# Interface changes in an antibody Fv against a MazF-family toxin

The starting design is an antibody Fv modelled against the strands and adjoining loops of a MazF-family toxin from a Bacillota toxin-antitoxin system.

Target sequence: MGDICYIDFGEAYVSEIGYQHFGIILAFFHNKAFVVPMSGNHTAYVQAYSKDNPNGKRHLMRLGKVEGMNKESVLFINDAKFINTARIIDVKAHLSRQSELFKEIKQRVIKCLE

Starting design: VH: QVQLVQSGAEVKKPGSSVKVSCKASGGSISKQYISWVRQAPGQGLEWMGWILPIDDKTNYAQKFQGRVIITADESSNTAYMELNSLKSEDTAVYYCAKSITKYDKNGWIFTPLAIDIWGQGTMVTVSS VL: DIVLTQTPLSLPVSLGDQASISCRSSQSYNDGFGNTYLHWYLQKPGQSPKLLIYKVSNRFSGVPDRFSGSGSGTDFTLKISRVEAEDLGVYFCSQLGSIRRITFGAGTKLELK

A model of the two together, with the target as the first chain:
């Protein structure tokens, strides 16, 4: 939990994150992980909801620039999904599950189910 | 300066378990990767696994998966390694070891670098 | 997991000699930002290991400049420009691989002829 991993999401339909992207792992269940895909897409980053962008898109969450990544990152909250753990290529970073940022990510995903 | 002090030598029978402690002083281990590494007599170093105590996050070498349990108690600043179903080939010196670990105020904990602090080692002898 | 192969396993020297120890990894790994987590340790008789070189070529604090590390990809080398008595012992390479697992080489014993 809390790892940012490099993941082969494979083929994707329109609007889904596909192929090699980063994602943050929120949970494990047997041989699957529940992940939120990430992108360095600048347009998505600008459009994302934040306290400083209250009219932004609420299915996007700014993560900012994570050490060891080239671009400011955005989470695609509405593309959260289970993947087979065999799709995980590498571990890039770790976010403590005790952090306020990790708790916020979980709450944003939970809110999508409400 | 962090120091790691381990529990004393143990003699065990085959099939039993051993639990070695590693108490840190001079700094907290909560946000540090703590490894366990063993060395059989006259042999090389063998990494067993690590723990990141703050998240109770472990990673085990495949060889030890299912036999080793690494834990930590943040309140006592102590890590533990338990090895089950002991065999004579488990006779070794067991080291706890701290990697250089950077972290930030936002909760990020970065890739562990090299091991900079080693405990004194604990001899575990498994005799039939 | 990465397998590290050290050569030679035993290296007899005279004091003042140059020594060279090889570590070869079974697969290349870096973190995509140019970091290779390959490290060198020295274990003297009766002691715990001590860090010498981290990330291929960086000397750890207090390590004399006669020690140097180099390499890339799968081939790495530790050199001692002039061996002193306190350099005798067993040298291990170590690598952190993907999923942050650690492996060690079998060791190279540096000993007097």
């Amino acid at each position: 939990m809390g790892d940012i991993c490099y993941i082969d999401f494979g083929e994707a339909y329109v609007s889904e994150i596909g192929y090699q992207h980063f994602g943050i792992i929120l949970a494990f269940f047997h041989n699957k992980a529940f992940v939120v895909p990430m992108s360095g897409n600048h347009t998505a980053y600008v459009q994302a909801y934040s306290k400083d962008n209250p009219n932004g898109k609420r299915h996007l969450m700014r993560l900012g620039k994570v050490e060891g990544m080239n671009k400011e990152s955005v989470l695609f909250i509405n593309d959260a999904k289970f993947i087979n753990t065999a799709r995980i290529i590498d571990v890039k970073a770790h976010l403590s599950r005790q952090s306020e940022l990790f708790k916020e990510i979980k709450q944003r995903v939970i809110k999508c189910l409400e | 300066q962090v120091q790691l002090v381990q529990s004393g030598a143990e003699v065990k029978k085959p099939g039993s378990s051993v639990k070695v402690s590693c108490k840190a002083s001079g700094g907290s281990i909560s946000k540090q990767y703590i490894s366990w590494v063993r060395q059989a007599p006259g042999q090389g170093l063998e990494w067993m696994g690590w723990i990141l105590p703050i998240d109770d996050k472990t990673n085990y070498a495949q060889k030890f998966q299912g036999r080793v349990i690494i834990t930590a108690d943040e309140s006592s600043n102590t890590a533990y390694m338990e090895l089950n179903s002991l065999k004579s080939e488990d006779t070794a010196v067991y080291y706890c070891a701290k990697s250089i670990t950077k972290y930030d105020k936002n909760g990020w904990i970065f890739t562990p670098l090299a091991i900079d602090i080693w405990g004194q080692g604990t001899m575990v002898t498994v005799s039939s | 997991d990465i397998v590290l192969t050290q050569t030679p396993l035993s290296l007899p020297v005279s004091l003042g000699d140059q020594a060279s120890i090889s570590c070869r990894s079974s697969q290349s790994y870096n973190d995509g930002f140019g970091n290779t987590y390959l490290h060198w340790y020295l274990q003297k008789p009766g002691q715990s290991p001590k860090l010498l070189i981290y990330k291929v070529s960086n000397r750890f604090s207090g390590v004399p400049d006669r020690f140097s590390g180099s390499g890339s990809g799968t081939d790495f080398t530790l050199k001692i420009s002039r061996v002193e008595a306190e350099d005798l012992g067993v040298y291990f390479c170590s690598q952190l691989g993907s999923i942050r697992r650690i492996t060690f080489g079998a060791g190279t014993k540096l000993e007097l002829k």

All structures and affinity outcomes here are predictions, with no measurements behind them. Numbering is sequential along each chain.

In CDR-H3, heavy-chain W108 occupies a largely hydrophobic target patch formed by I4, L63, V66, A93, H94, L95 and L101. CDR-H2 meets target D3, H94, S96 and R97, while the light chain covers target G68, M69 and D90 to A93. Each variant is built from and compared with the parent, the best design so far.

## Heavy-chain W108D + light-chain R100G

Heavy-chain W108 fills the hydrophobic patch, and light-chain R100 rests against target V91 and A93. With both replaced, predicted affinity increases, and this variant becomes the parent.

The pose shifts. Heavy-chain D108 forms a backbone hydrogen bond with target S96 and touches target S99, while light-chain G100 only grazes target D90. Heavy-chain I109 leaves target H94 for target I4 and L63, and heavy-chain K102 reaches target E67. The loop may sit better with isoleucine in the patch, although neither change can be credited alone.

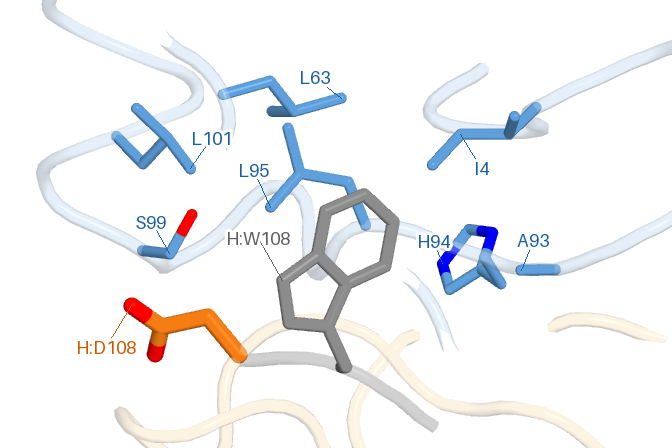
Heavy-chain W108D, with the old side chain gray, the new one orange and target residues, including I4, L63, L95 and S99, blue. Each close-up shows one of several predicted models, with close polar atoms joined by dashes; the description keeps to bonds found in a majority of the models.

## Heavy-chain D55S + F110Q

Heavy-chain D55 hydrogen-bonds to target H94, S96 and R97. Heavy-chain F110 now lies against target H94 and S96, pairing backbones with the former. Predicted affinity decreases sharply.

No reliable pose emerges. Removing a carboxylate and an aromatic ring together probably undermines the hold on this target segment.

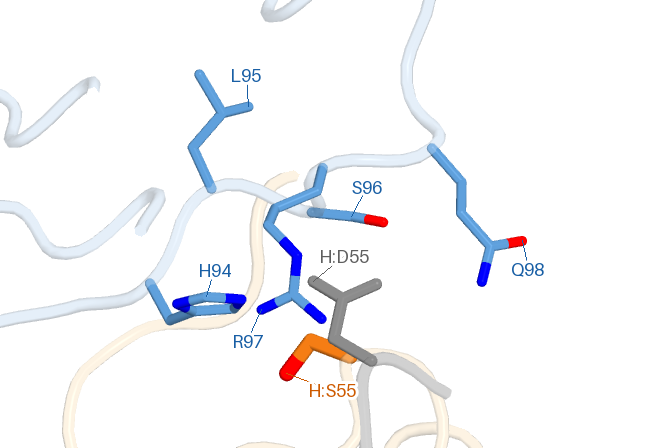
Heavy-chain D55S, overlaid on the parent's pose, beside target H94 to Q98.

## Heavy-chain I109W + light-chain I99V

Heavy-chain I109 nestles among target I4, L63, V66 and L95, and the backbone of light-chain I99 bonds to target D90. The pair brings a large decrease in predicted affinity.

This variant cannot be placed with confidence. Tryptophan may be too bulky at this position, but the valine could also contribute.

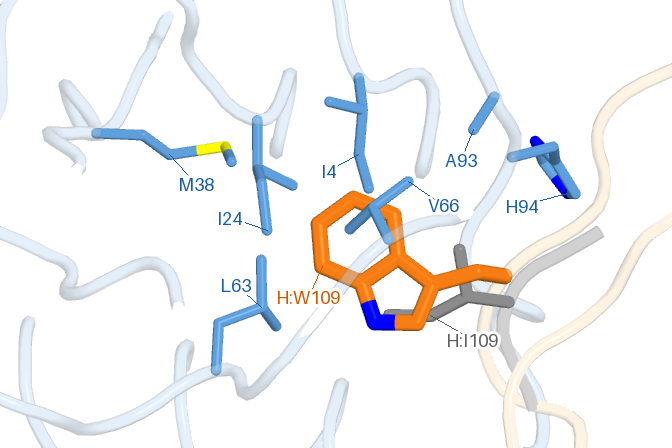
Heavy-chain I109W, overlaid on the parent's pose, near target I4, L63 and V66.

## Heavy-chain Y33R + I109W

Heavy-chain Y33 only brushes target H94, whereas heavy-chain I109 sits in the hydrophobic patch. Predicted affinity decreases steeply.

The Fv adopts a different pose, in which heavy-chain R33 forms a salt bridge with target D8 and touches target Y19. Heavy-chain W109 finds no stable contact. Both variants carrying it fare badly, suggesting a poor fit, though neither isolates it.

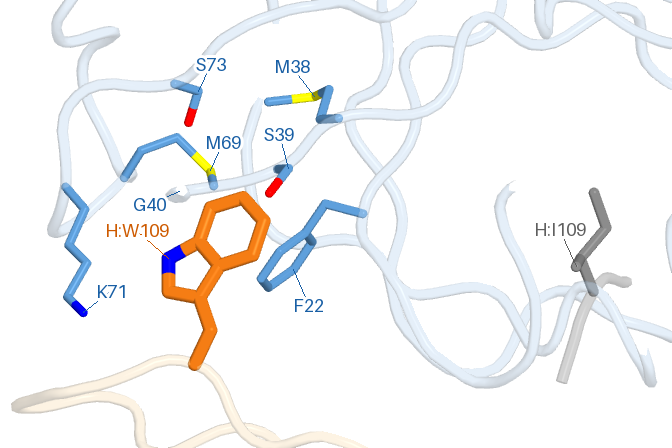
Heavy-chain I109W, with the parent overlaid on the variant's pose, near target F22, M38 and M69.

## Heavy-chain I109L + light-chain F33S

Heavy-chain I109 contacts the hydrophobic patch, and light-chain F33 lies against target F22, M69 and N70. Here predicted affinity decreases greatly.

Heavy-chain L109 trades target L63 for K65, and light-chain S33 retains only target N70. Heavy-chain T111 gains contacts, but light-chain N35 loses its bond to target G68. Lost aromatic packing and altered side-chain branching are both plausible causes.

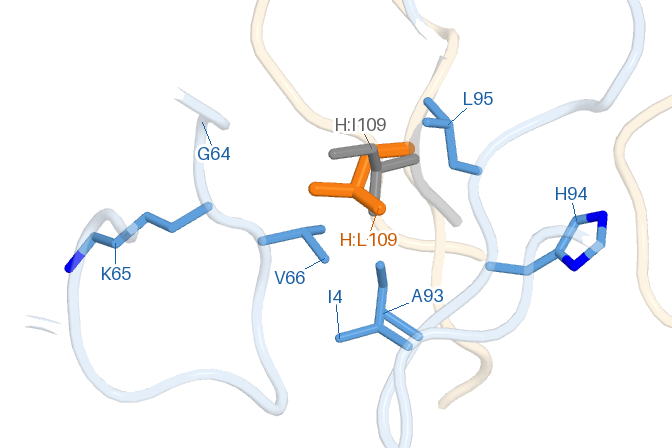
Heavy-chain I109L among target I4, K65, V66 and L95.

## Heavy-chain K57Y + light-chain I102T

Heavy-chain K57 forms a salt bridge with target D3 and touches target H94; light-chain I102 has no consistent target contact. Predicted affinity is essentially unchanged, and the parent is retained.

Heavy-chain Y57 hydrogen-bonds to target D3 and packs against both former partners, while light-chain T102 remains uninvolved. A neutral hydrogen bond with added packing apparently can replace the charge pair.

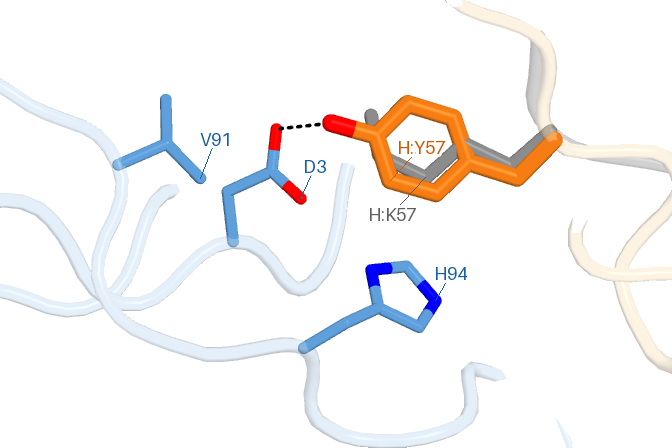
Heavy-chain K57Y beside target D3, V91 and H94.

## Light-chain S98R + I99F

Light-chain S98 skims target I89 and D90, and light-chain I99 offers a backbone hydrogen bond to target D90. Predicted affinity increases, and both changes are carried forward.

Light-chain R98 leans on target D90. Light-chain F99 keeps the backbone bond and spreads across target I88 to V91. Broader coverage of this stretch likely explains the gain.

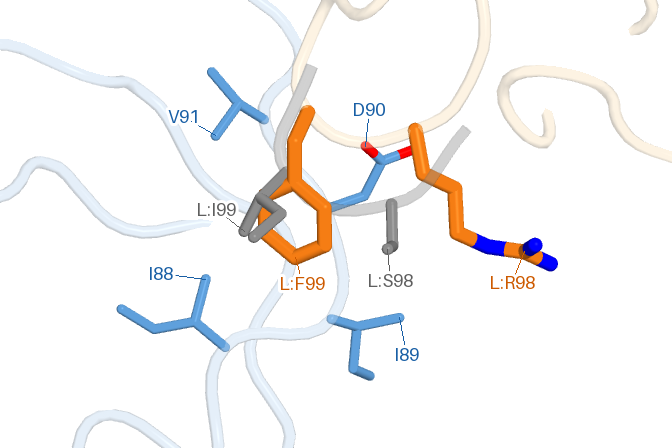
Light-chain S98R + I99F against target I88, I89, D90 and V91.

## Heavy-chain D104G + light-chain D31N

Both aspartates make only glancing contacts, heavy-chain D104 with target K65 and light-chain D31 with target G68 and K92. A large decrease in predicted affinity follows.

Heavy-chain G104 has no stable contact, while light-chain N31 bonds to the target G68 backbone and touches target K92. These contacts do not explain the result. Losing negative charge near two lysines, or loosening CDR-H3 with glycine, may matter.

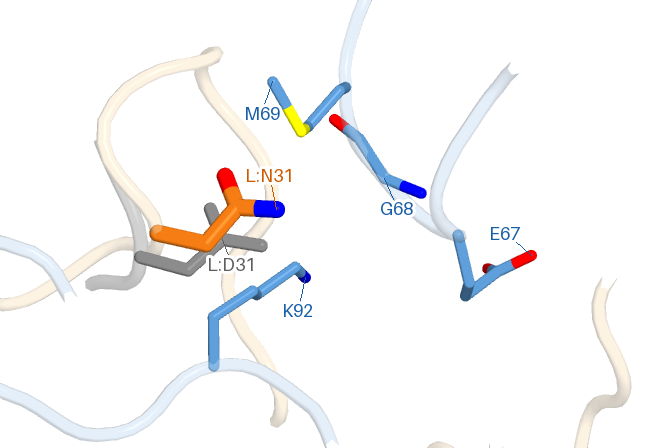
Light-chain D31N near target E67, G68, M69 and K92.

## Heavy-chain K102E + D108W

Heavy-chain K102 rests on target E67, and heavy-chain D108 meets target S96 and S99. Predicted affinity decreases strongly.

The restored tryptophan reclaims the patch, displacing heavy-chain I109 from target I4, L63 and V66. Heavy-chain E102 loses contact with target E67, plausibly through charge repulsion. Either effect could account for the loss.

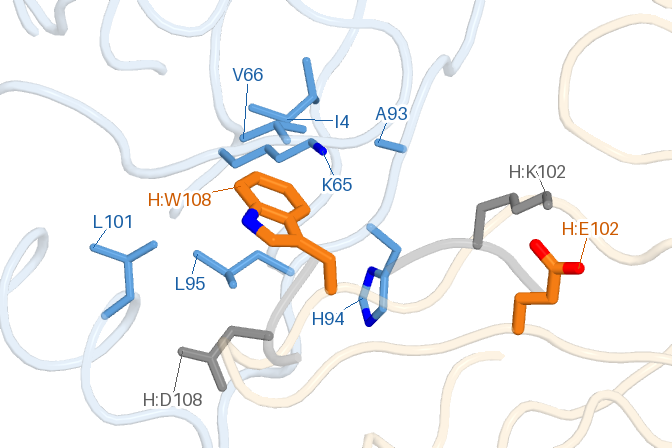
Heavy-chain K102E + D108W with target I4, K65, V66 and L95.

## Heavy-chain D108Q + T111W

Heavy-chain D108 pairs backbones with target S96 and touches target S99; heavy-chain T111 lightly contacts target V66, E67, K92 and A93. Replacing them decreases predicted affinity substantially.

Heavy-chain Q108 adds a bond to the target L101 backbone, and heavy-chain W111 covers target V91 to A93. However, heavy-chain I109 loses target L63, heavy-chain F110 stops packing against target H94, and light-chain N35 releases target G68. The larger side chains may gain contacts by unseating their neighbours.

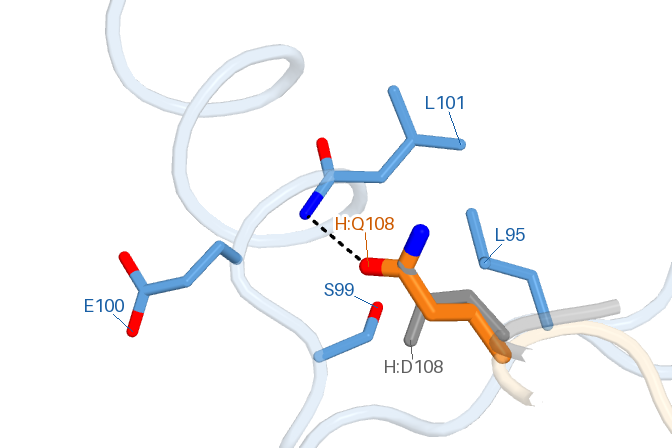
Heavy-chain D108Q beside target L95, S99, E100 and L101.

## Heavy-chain F110W + light-chain N35S

Heavy-chain F110 lies against target H94 and S96, and light-chain N35 bonds to the target G68 backbone. Predicted affinity decreases by a wide margin.

Heavy-chain W110 keeps the backbone bond to target H94 but no longer packs against it. Light-chain S35 seems too short to reach the target, and light-chain F99 loses target I88. A new contact between heavy-chain D108 and target L101 apparently cannot compensate.

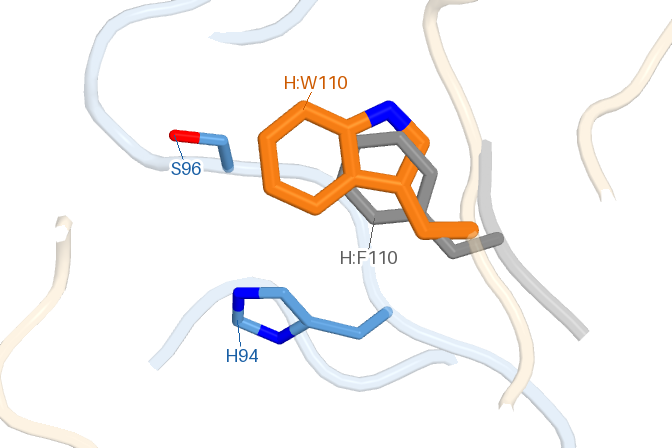
Heavy-chain F110W beside target H94 and S96.

## Heavy-chain K57H + light-chain R98Y

Heavy-chain K57 pairs with target D3 and touches target H94, while light-chain R98 contacts target D90. An increase in predicted affinity makes this variant the parent.

Heavy-chain H57 hydrogen-bonds to target D3 and still touches target H94; light-chain Y98 stays on target D90. The rings may fit more snugly than flexible side chains, but the unchanged partners offer little explanation.

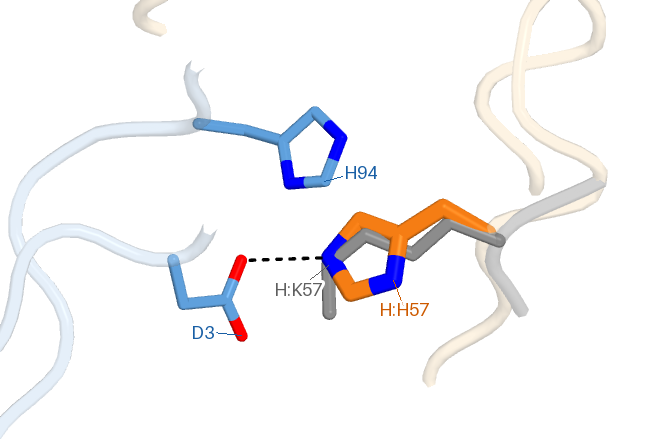
Heavy-chain K57H beside target D3 and H94.

## Heavy-chain T111V + light-chain Y29T

Heavy-chain T111 grazes target V66, E67, K92 and A93, and light-chain Y29 both packs against and hydrogen-bonds to target D90. Predicted affinity decreases.

Heavy-chain V111 sits much as threonine does, whereas light-chain T29 loses contact. Bonds from light-chain D31 and Y37 to target K92, present in this parent, also vanish, as does that from light-chain N35 to target G68. The loss therefore seems to lie in CDR-L1, though the changes are not separated.

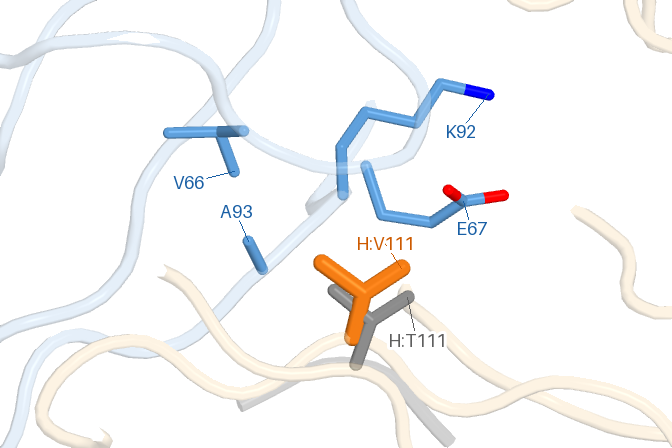
Heavy-chain T111V among target V66, E67, K92 and A93.

## Light-chain Y29H + Y37S

Light-chain Y29 and Y37 hydrogen-bond to target D90 and K92, respectively. Changing both decreases predicted affinity sharply.

Light-chain H29 keeps the bond but not the packing, and light-chain S37 makes no lasting contact. Despite some gains elsewhere, light-chain D31 loses its salt bridge to target K92 and heavy-chain I109 loses target L63. The tyrosines probably help position the wider interface.

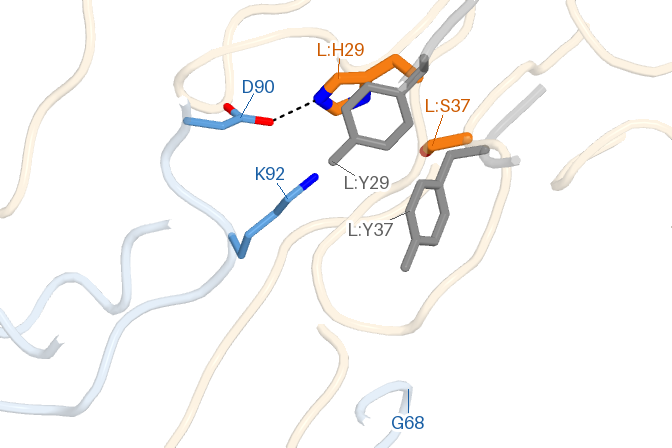
Light-chain Y29H + Y37S near target G68, D90 and K92.

## The resulting design

The best design combines heavy-chain K57H + W108D with light-chain S98Y + I99F + R100G. Its predicted affinity is far above that of the start, and its interface is modelled with confidence.

Final sequence: VH: QVQLVQSGAEVKKPGSSVKVSCKASGGSISKQYISWVRQAPGQGLEWMGWILPIDDHTNYAQKFQGRVIITADESSNTAYMELNSLKSEDTAVYYCAKSITKYDKNGDIFTPLAIDIWGQGTMVTVSS VL: DIVLTQTPLSLPVSLGDQASISCRSSQSYNDGFGNTYLHWYLQKPGQSPKLLIYKVSNRFSGVPDRFSGSGSGTDFTLKISRVEAEDLGVYFCSQLGYFGRITFGAGTKLELK

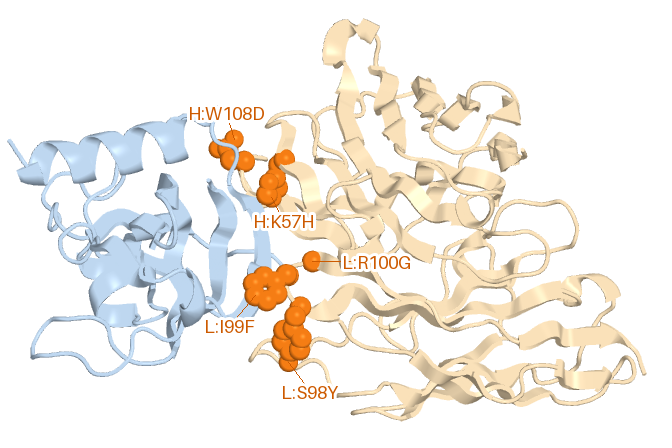
The final complex, with the target pale blue, the binder pale orange and side chains that differ from the start as orange spheres.

## What the target wants from a binder

On the heavy chain, the predictions favor isoleucine at 109 for the hydrophobic patch, with a small polar aspartate at 108. Heavy-chain D55 and F110 supply hydrogen bonds and aromatic packing around target H94 and S96. Heavy-chain position 57 suits a hydrogen-bond donor, not necessarily charged, for target D3, and heavy-chain K102 complements target E67.

On the light chain, they favor aromatics at 29, 98 and 99 along target I88 to V91, and phenylalanine at 33 against target F22 and M69. Light-chain D31, N35 and Y37 provide polar partners for target K92 and G68.

The predictions disfavor tryptophan at heavy-chain 108 to 111, shrinking the CDR-L1 aromatics, and removing the aspartates at heavy-chain 55 and 104 or light-chain 31. Because every change comes paired with another, these single-position preferences remain inferences.